A binder to this bacterial DUF5615 domain-containing protein faces a chemically mixed surface. Its helices and loops set acidic and basic side chains close beside aliphatic and aromatic ones, so the problem is to cover the nonpolar groups without taking water from charges that receive no partner in return.

Target sequence: MTLAFYMDEHIHKSITIGLRQRGIDVITVQEDNYTGKADPIILERATELQRVIFTQDEDFLVLANRFQAQGIYFTGVIFAHQQDVTVGNCIRDLELIAQVCEPQDCMNCVQYLPL

The binder is a nanobody (VHH), with this starting sequence: QVQLVETGGGLVQPGGSLRLSCTASGFTFSDSQMNWVRQAPGKGLEWLSGILPFSGRTSYADSVKGRFTISRDNAKNTLYLQMNSLQPDDTAVYFCARSDYSSNRPSIEDMDYWGQGTQVTVSS

Predicted structure:
């Protein structure tokens, strides 16, 4: 089963476009009409949709840690500091994750880009 | 040390109403999806309703939609089920359960903690 992604509100649109051109299943927060919702609501929504969230917001790291400590399931967080990645290496690394990881590999975990 | 304690069950006439309560302790209630599940005599477990922790969005099985209302009070660590228009087929043990999976229709296997249940009997 190929992973599906949920793209945080401020993720550069070129990343989403690039992933879709490669056949990766991606939905954005904006397309889902969740623009402006608080981070816990966004992570809750990603879990509802069975999608792994991609974000550059450090607040998701704090939230993921809290869920891990309490044994609360989430589909997974993929995080990149803006200064550590380009559009191109985000697309490359997210495509690789989608192709080689199963949902159980990502669940309740945080992964960091670049790989 | 997780505890879920249901109260409010009892005997009610057809068409009547009951309000169930579930008091939670031993976990962060406000971060958890909470659910109501029932088991009628001789039958399996039936998920009835859930409420998400952050958005507060509710969901219902078709069998209870329009008659039952789930709600929560995070300040009191309490989950509620308002049951209206009760019929004999609603006779069951009603359980409060925490799921570790946010979903509009979680499976019974997603419930990691259960209360002991409270009996609801609808009879004339």
């Amino acid at each position: 089963m190929t992973l599906a992604f949920y793209m945080d509100e401020h993720i550069h649109k070129s990343i989403t476009i690039g992933l879709r051109q490669r056949g990766i299943d991606v939905i954005t927060v904006q397309e889902d009409n969740y623009t402006g919702k608080a981070d816990p609501i966004i992570l809750e929504r990603a879990t509802e949709l069975q999608r792994v969230i991609f974000t550059q917001d450090e607040d998701f790291l704090v939230l993921a840690n809290r869920f891990q400590a309490q044994g609360i399931y989430f589909t997974g967080v993929i995080f990149a500091h803006q200064q550590d990645v380009t559009v191109g290496n985000c697309i490359r690394d997210l495509e690789l994750i989608a192709q080689v990881c199963e949902p159980q590999d990502c669940m309740n975990c945080v992964q960091y880009l670049p790989l | 040390q997780v505890q879920l304690v249901e109260t409010g069950g009892g005997l009610v006439q057809p068409g009547g109403s009951l309000r169930l309560s579930c008091t939670a302790s031993g976990f962060t209630f406000s971060d958890s999806q909470m659910n109501w599940v029932r088991q009628a005599p001789g039958k399996g477990l039936e998920w009835l309703s859930g409420i998400l922790p952050f958005s507060g969005r509710t969901s219902y099985a078709d069998s209870v939609k329009g008659r039952f209302t789930i709600s929560r009070d995070n300040a009191k660590n309490t989950l509620y089920l308002q049951m209206n228009s009760l019929q004999p087929d609603d006779t069951a043990v009603y359980f409060c359960a925490r799921s570790d999976y946010s979903s509009n229709r979680p499976s019974i296997e997603d419930m990691d903690y259960w209360g002991q249940g409270t009996q609801v009997t609808v009879s004339s």

Nothing here is measured: the structures are predictions, and every judgment of binding is inferred from them. Residues are numbered sequentially along each chain, not by an antibody scheme. Each design changes the template, meaning the best nanobody so far, and is compared with it.

## Design 1: L52→H

In the binder's CDR2, L52 lies against E44 and E48 on a target helix. With histidine in its place, the design is a poorer predicted binder, and leucine stays. No reliable pose emerges, but a polar ring may be less suited than leucine to covering the methylene groups of the glutamates.

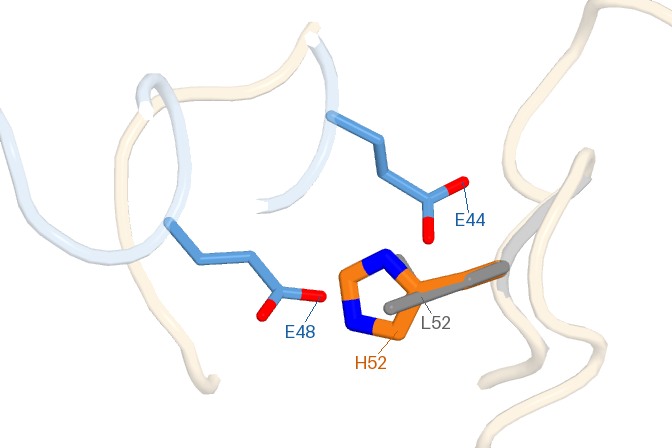
L52→H beside target E44 and E48, with the old side chain in gray, the new one in orange and target residues in blue. Dashes in these pictures mark polar contacts in a single prediction; the text follows the consensus of the predictions, so the two can differ.

## Design 2: L52→R, S102→Y and D110→E

L52 covers target E44 and E48, while in CDR3, S102 touches target T47 and D110 has no lasting partner. Together the changes are predicted to diminish binding greatly, and none is kept. The complex is too uncertain to assign contacts, and the loss cannot be traced to any one change.

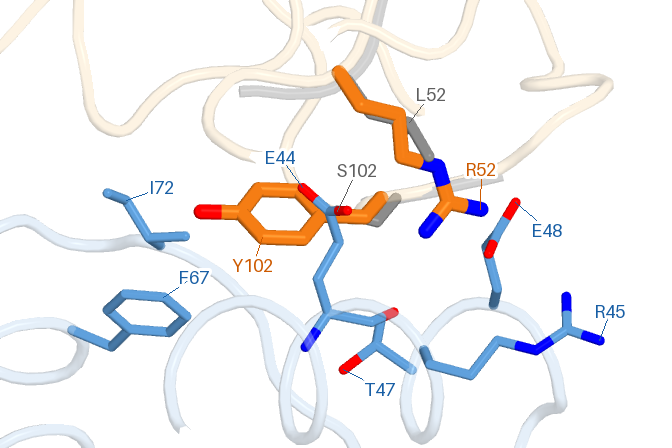
L52→R and S102→Y, laid onto the template's pose, with target E44, R45, T47, E48, F67 and I72.

## Design 3: D31→H

D31, in CDR1, forms a salt bridge with target R66. The histidine design is far inferior by the score, so the template stands. Its placement on the target is uncertain. Mostly neutral histidine probably gives up the charge pairing without supplying enough packing to compensate.

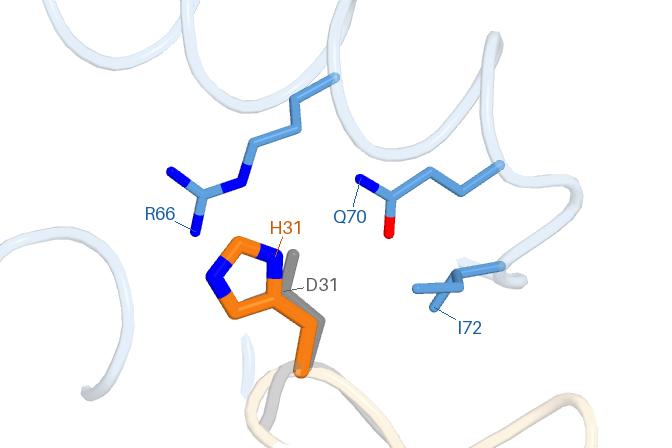
D31→H, superimposed on the template's pose, near target R66, Q70 and I72.

## Design 4: S102→F

The small S102 of CDR3 reaches only target T47. Phenylalanine here makes a better predicted binder, which becomes the template.

The ring still meets T47 and extends to target E44, F67 and I72. It probably fills a largely nonpolar recess that serine leaves open. Elsewhere, binder T28 now rests against target Q70, and binder D31 gains a hydrogen bond to the same glutamine.

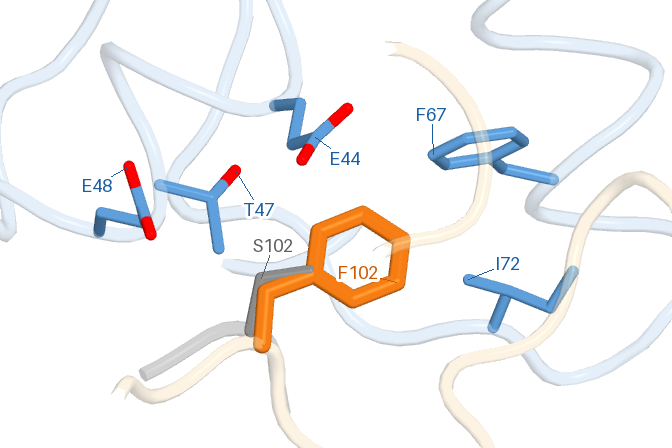
S102→F among target E44, T47, E48, F67 and I72.

## Design 5: Y101→L

Y101, in CDR3, lies against target Y73 and hydrogen-bonds to target Q50. Leucine is predicted to diminish binding sharply and is not retained. It still touches Y73, but the bond to Q50 disappears, as does the one between binder D31 and target Q70. Nonpolar contact alone seems insufficient at this position.

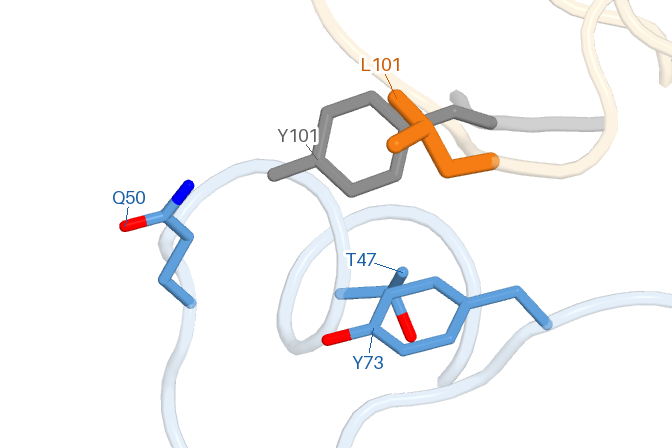
Y101→L with target T47, Q50 and Y73.

## Design 6: P53→Y and Y101→A

P53, in CDR2, only grazes target E44, whereas Y101 engages target Q50 and Y73. The result is a much poorer predicted binder, leaving the template as it is. There is no dependable pose to inspect. Alanine removes both ring and hydroxyl, and replacing proline may reshape CDR2, so either change could be responsible.

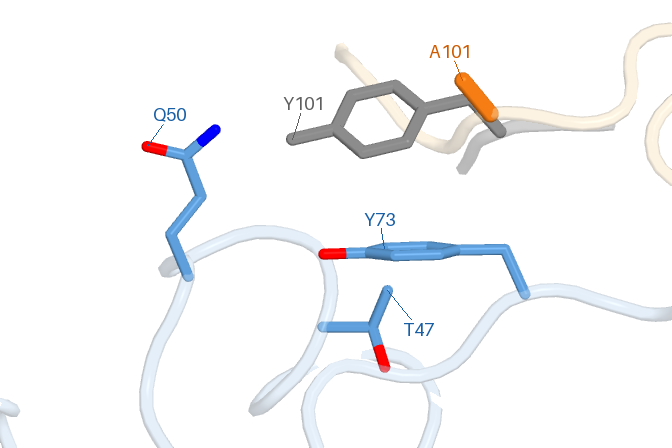
Y101→A, laid onto the template's pose, with target T47, Q50 and Y73.

## Design 7: D31→Y, Y101→T and N104→F

D31 bonds with target R66 and Q70, Y101 meets target Q50 and Y73, and N104 in CDR3 just brushes target E48. This combination is superior by the score, and all three changes enter the template.

Y31 trades the polar bonds for packing against target R66, F67 and I72. T101 keeps contact with Y73, while F104 stays at the margin. The new aromatic surface at position 31 may offset the lost salt bridge, but the contributions cannot be separated.

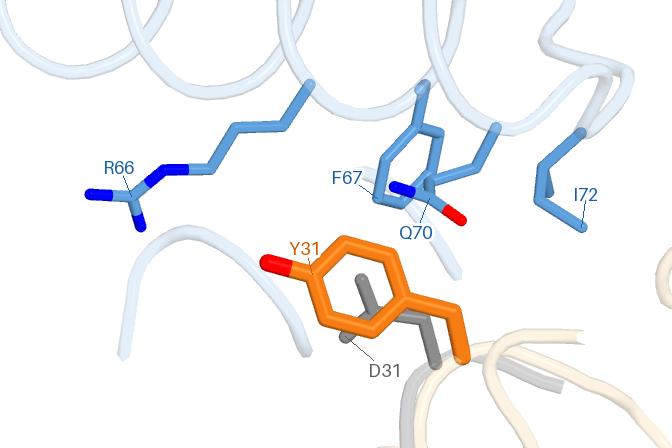
D31→Y beside target R66, F67, Q70 and I72.

## Design 8: R57→F and T101→Y

R57, in CDR2, makes a salt bridge with target E48 but also sits near the positive charge of target R45. T101 touches target Y73. By the score the design is about level with the template, which is retained.

The nanobody adopts a different pose. F57 has no persistent contact, and Y101 lies against target Y34 and K37 while hydrogen-bonding to the backbone of target N33. With the binder repositioned, the tie says little about either residue in the original arrangement.

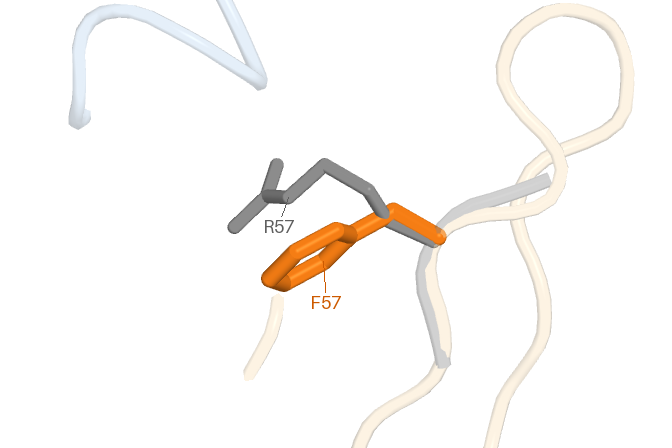
R57→F, with the template laid onto the new pose and no target residue near enough to draw.

## Design 9: T28→A and F54→M

T28, in CDR1, hydrogen-bonds to target Q70. F54, in CDR2, nestles among target P40, I41, E44 and F67, with its backbone bonded to E44. Predicted binding is essentially unchanged, and neither change is carried forward.

A28 still touches Q70, and M54 reproduces the phenylalanine's contacts, including the backbone bond. This patch appears to need hydrophobic bulk more than an aromatic ring as such.

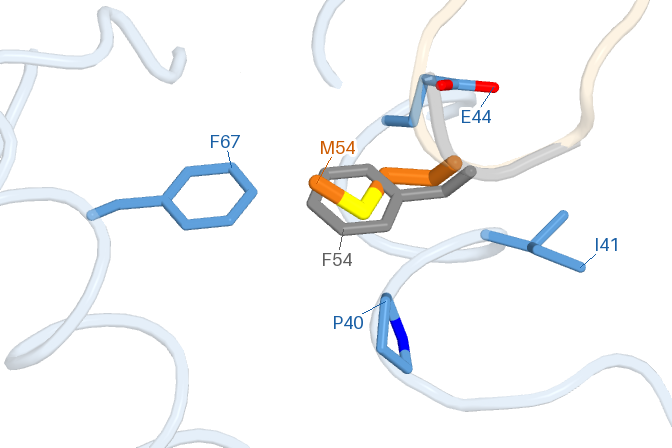
F54→M among target P40, I41, E44 and F67.

## Design 10: Y31→D and D100→R

Y31 rests on target R66, F67 and I72, and D100 in CDR3 scarcely reaches target Y73. The pair is predicted to boost binding and gives the new template.

D31 recovers its salt bridge to R66 and both touches and hydrogen-bonds to target Q70. R100 packs against Y73, and their backbones form a hydrogen bond. Binder T101 also gains a bond to the Y73 backbone. Closer pairing of CDR3 with this target loop plausibly helps, although the restored salt bridge may share the credit.

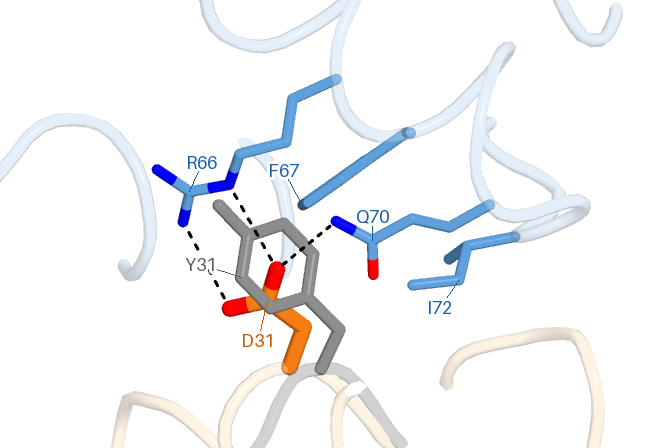
Y31→D with target R66, F67, Q70 and I72.

## Design 11: L52→R

L52 still lies across target E44 and E48. Arginine, now the only change, yields a poorer predicted binder and is set aside.

R52 does form a salt bridge with E48 and keeps touching E44. Meanwhile, target Q70 loses its hydrogen bond to binder D31 and gains one to the backbone of binder T28. The new ion pair may not repay the cost of shedding water, especially as binder R57 already pairs with E48.

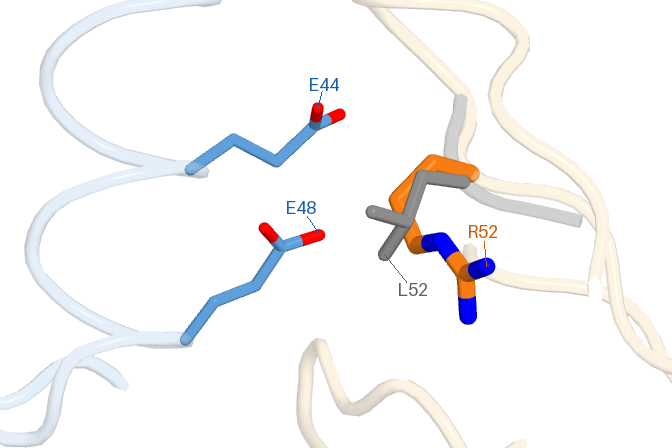
L52→R next to target E44 and E48.

## Design 12: T101→Y

T101 hydrogen-bonds to the backbone of target Y73. Returning to tyrosine leaves the design far inferior by the score, so threonine remains.

Y101 packs against Y73 but lacks the backbone bond. Tyrosine serves in earlier templates, yet with binder R100 now paired to Y73, a hydroxyl held close to the main chain probably fits better. The preference at this position seems to depend on its neighbors.

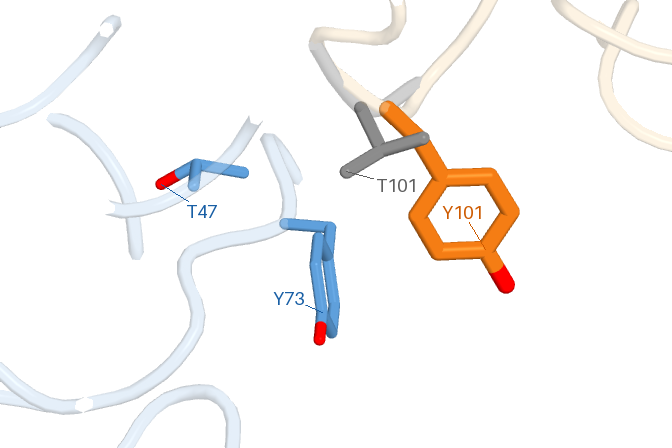
T101→Y beside target T47 and Y73.

## Design 13: L52→T and F54→V

Between them, L52 and F54 cover target P40, I41, E44, E48 and F67. A large drop in binding is predicted, and both changes are discarded. No trustworthy pose is available. The shorter, β-branched side chains may fail to reach across this surface, though the effect of each is unknown.

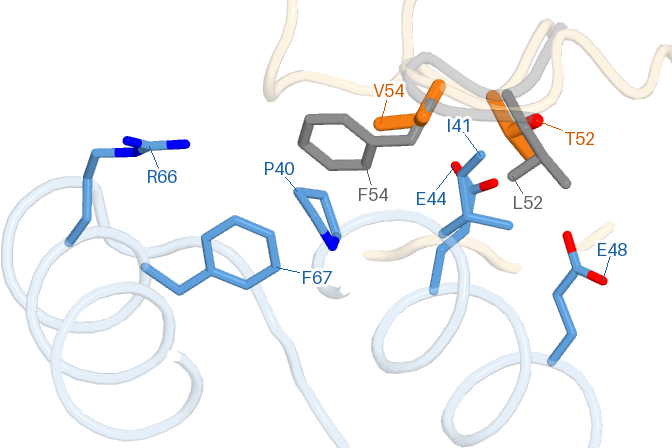
L52→T and F54→V with target P40, I41, E44, E48, R66 and F67.

## Design 14: L52→F

Here the leucine resting on target E44 and E48 gives way to an aromatic ring. The design is neither a clearly better nor a clearly poorer predicted binder, and the template keeps leucine. F52 contacts the same glutamates. Set beside histidine and arginine, this suggests that nonpolar character matters more here than exact shape.

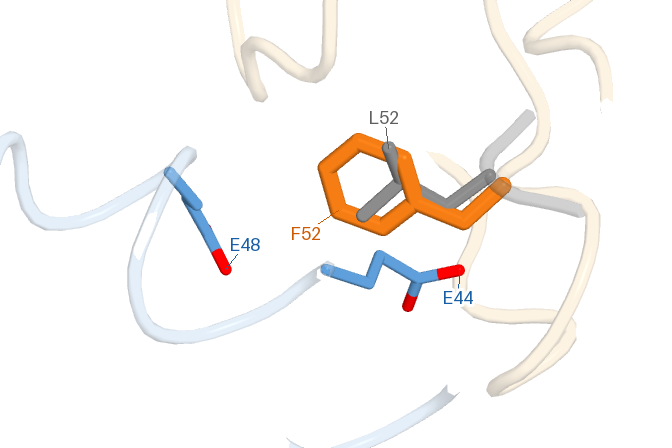
L52→F alongside target E44 and E48.

## Design 15: F102→I

F102 spans target E44, T47, F67 and I72. Isoleucine makes a much poorer predicted binder, and phenylalanine stays.

I102 retains only the contact with E44. The losses spread: binder L52 leaves target E48, R100 stops packing against target Y73, and T101 loses its bond to that residue's backbone. The ring's reach and flat face probably both fill the recess and steady the surrounding interface.

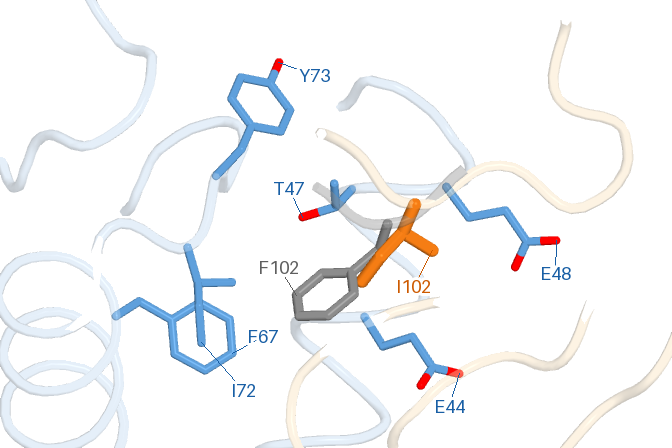
F102→I among target E44, T47, E48, F67, I72 and Y73.

## Design 16: R100→V

R100 lies against target Y73, with a hydrogen bond joining their backbones. The score barely distinguishes the valine design from the template, which keeps arginine. V100 preserves both interactions, suggesting that neither positive charge nor a long side chain is required.

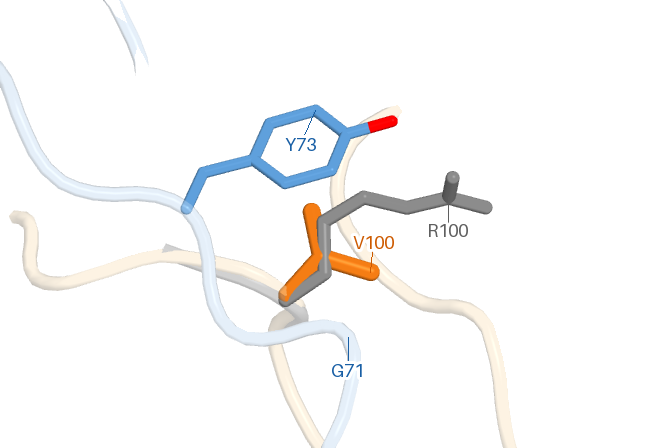
R100→V near target G71 and Y73.

## What the target asks of a binder

Design 10 is the best overall and a far better predicted binder than the start. It carries D100→R, Y101→T, S102→F and N104→F, all in CDR3, and its interface is modelled with confidence.

Final sequence: QVQLVETGGGLVQPGGSLRLSCTASGFTFSDSQMNWVRQAPGKGLEWLSGILPFSGRTSYADSVKGRFTISRDNAKNTLYLQMNSLQPDDTAVYFCARSRTFSFRPSIEDMDYWGQGTQVTVSS

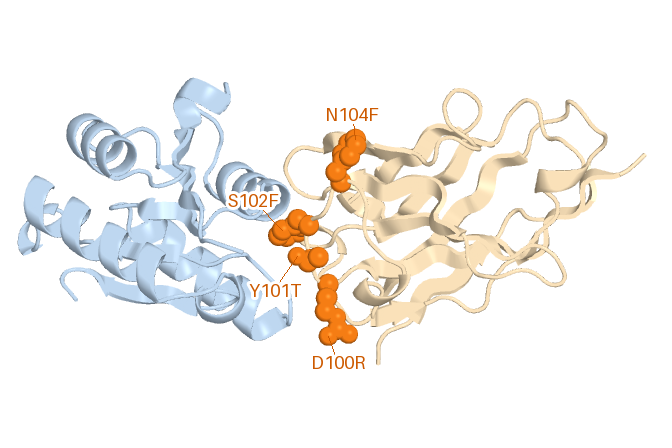
The final complex, with the target in pale blue, the binder in pale orange and side chains that differ from the start as orange spheres.

The predictions favor a nonpolar center built from binder positions 52, 54 and 102. Position 102 does best with phenylalanine, which reaches from target E44 and T47 to F67 and I72. Position 54 suits a large hydrophobic side chain, phenylalanine or apparently methionine, over target P40, I41 and F67. Position 52 prefers leucine or phenylalanine even though it faces glutamates.

Polar bonds surround this center in the model. Binder D31 pairs with target R66, although tyrosine is accommodated in one combination. The backbone at position 100 and a threonine at 101 hold the backbone of target Y73, with either arginine or valine serving at 100. Binder S55, R57 and R98 bond to target E44, E48 and Q70 respectively, but their individual worth is untested, as is that of binder F104.

The predictions argue against histidine at 31, histidine or arginine at 52, shrinking 52 and 54 together, and serine or isoleucine at 102. At 101 they disfavor leucine in place of tyrosine, and tyrosine itself once threonine bonds to the target backbone.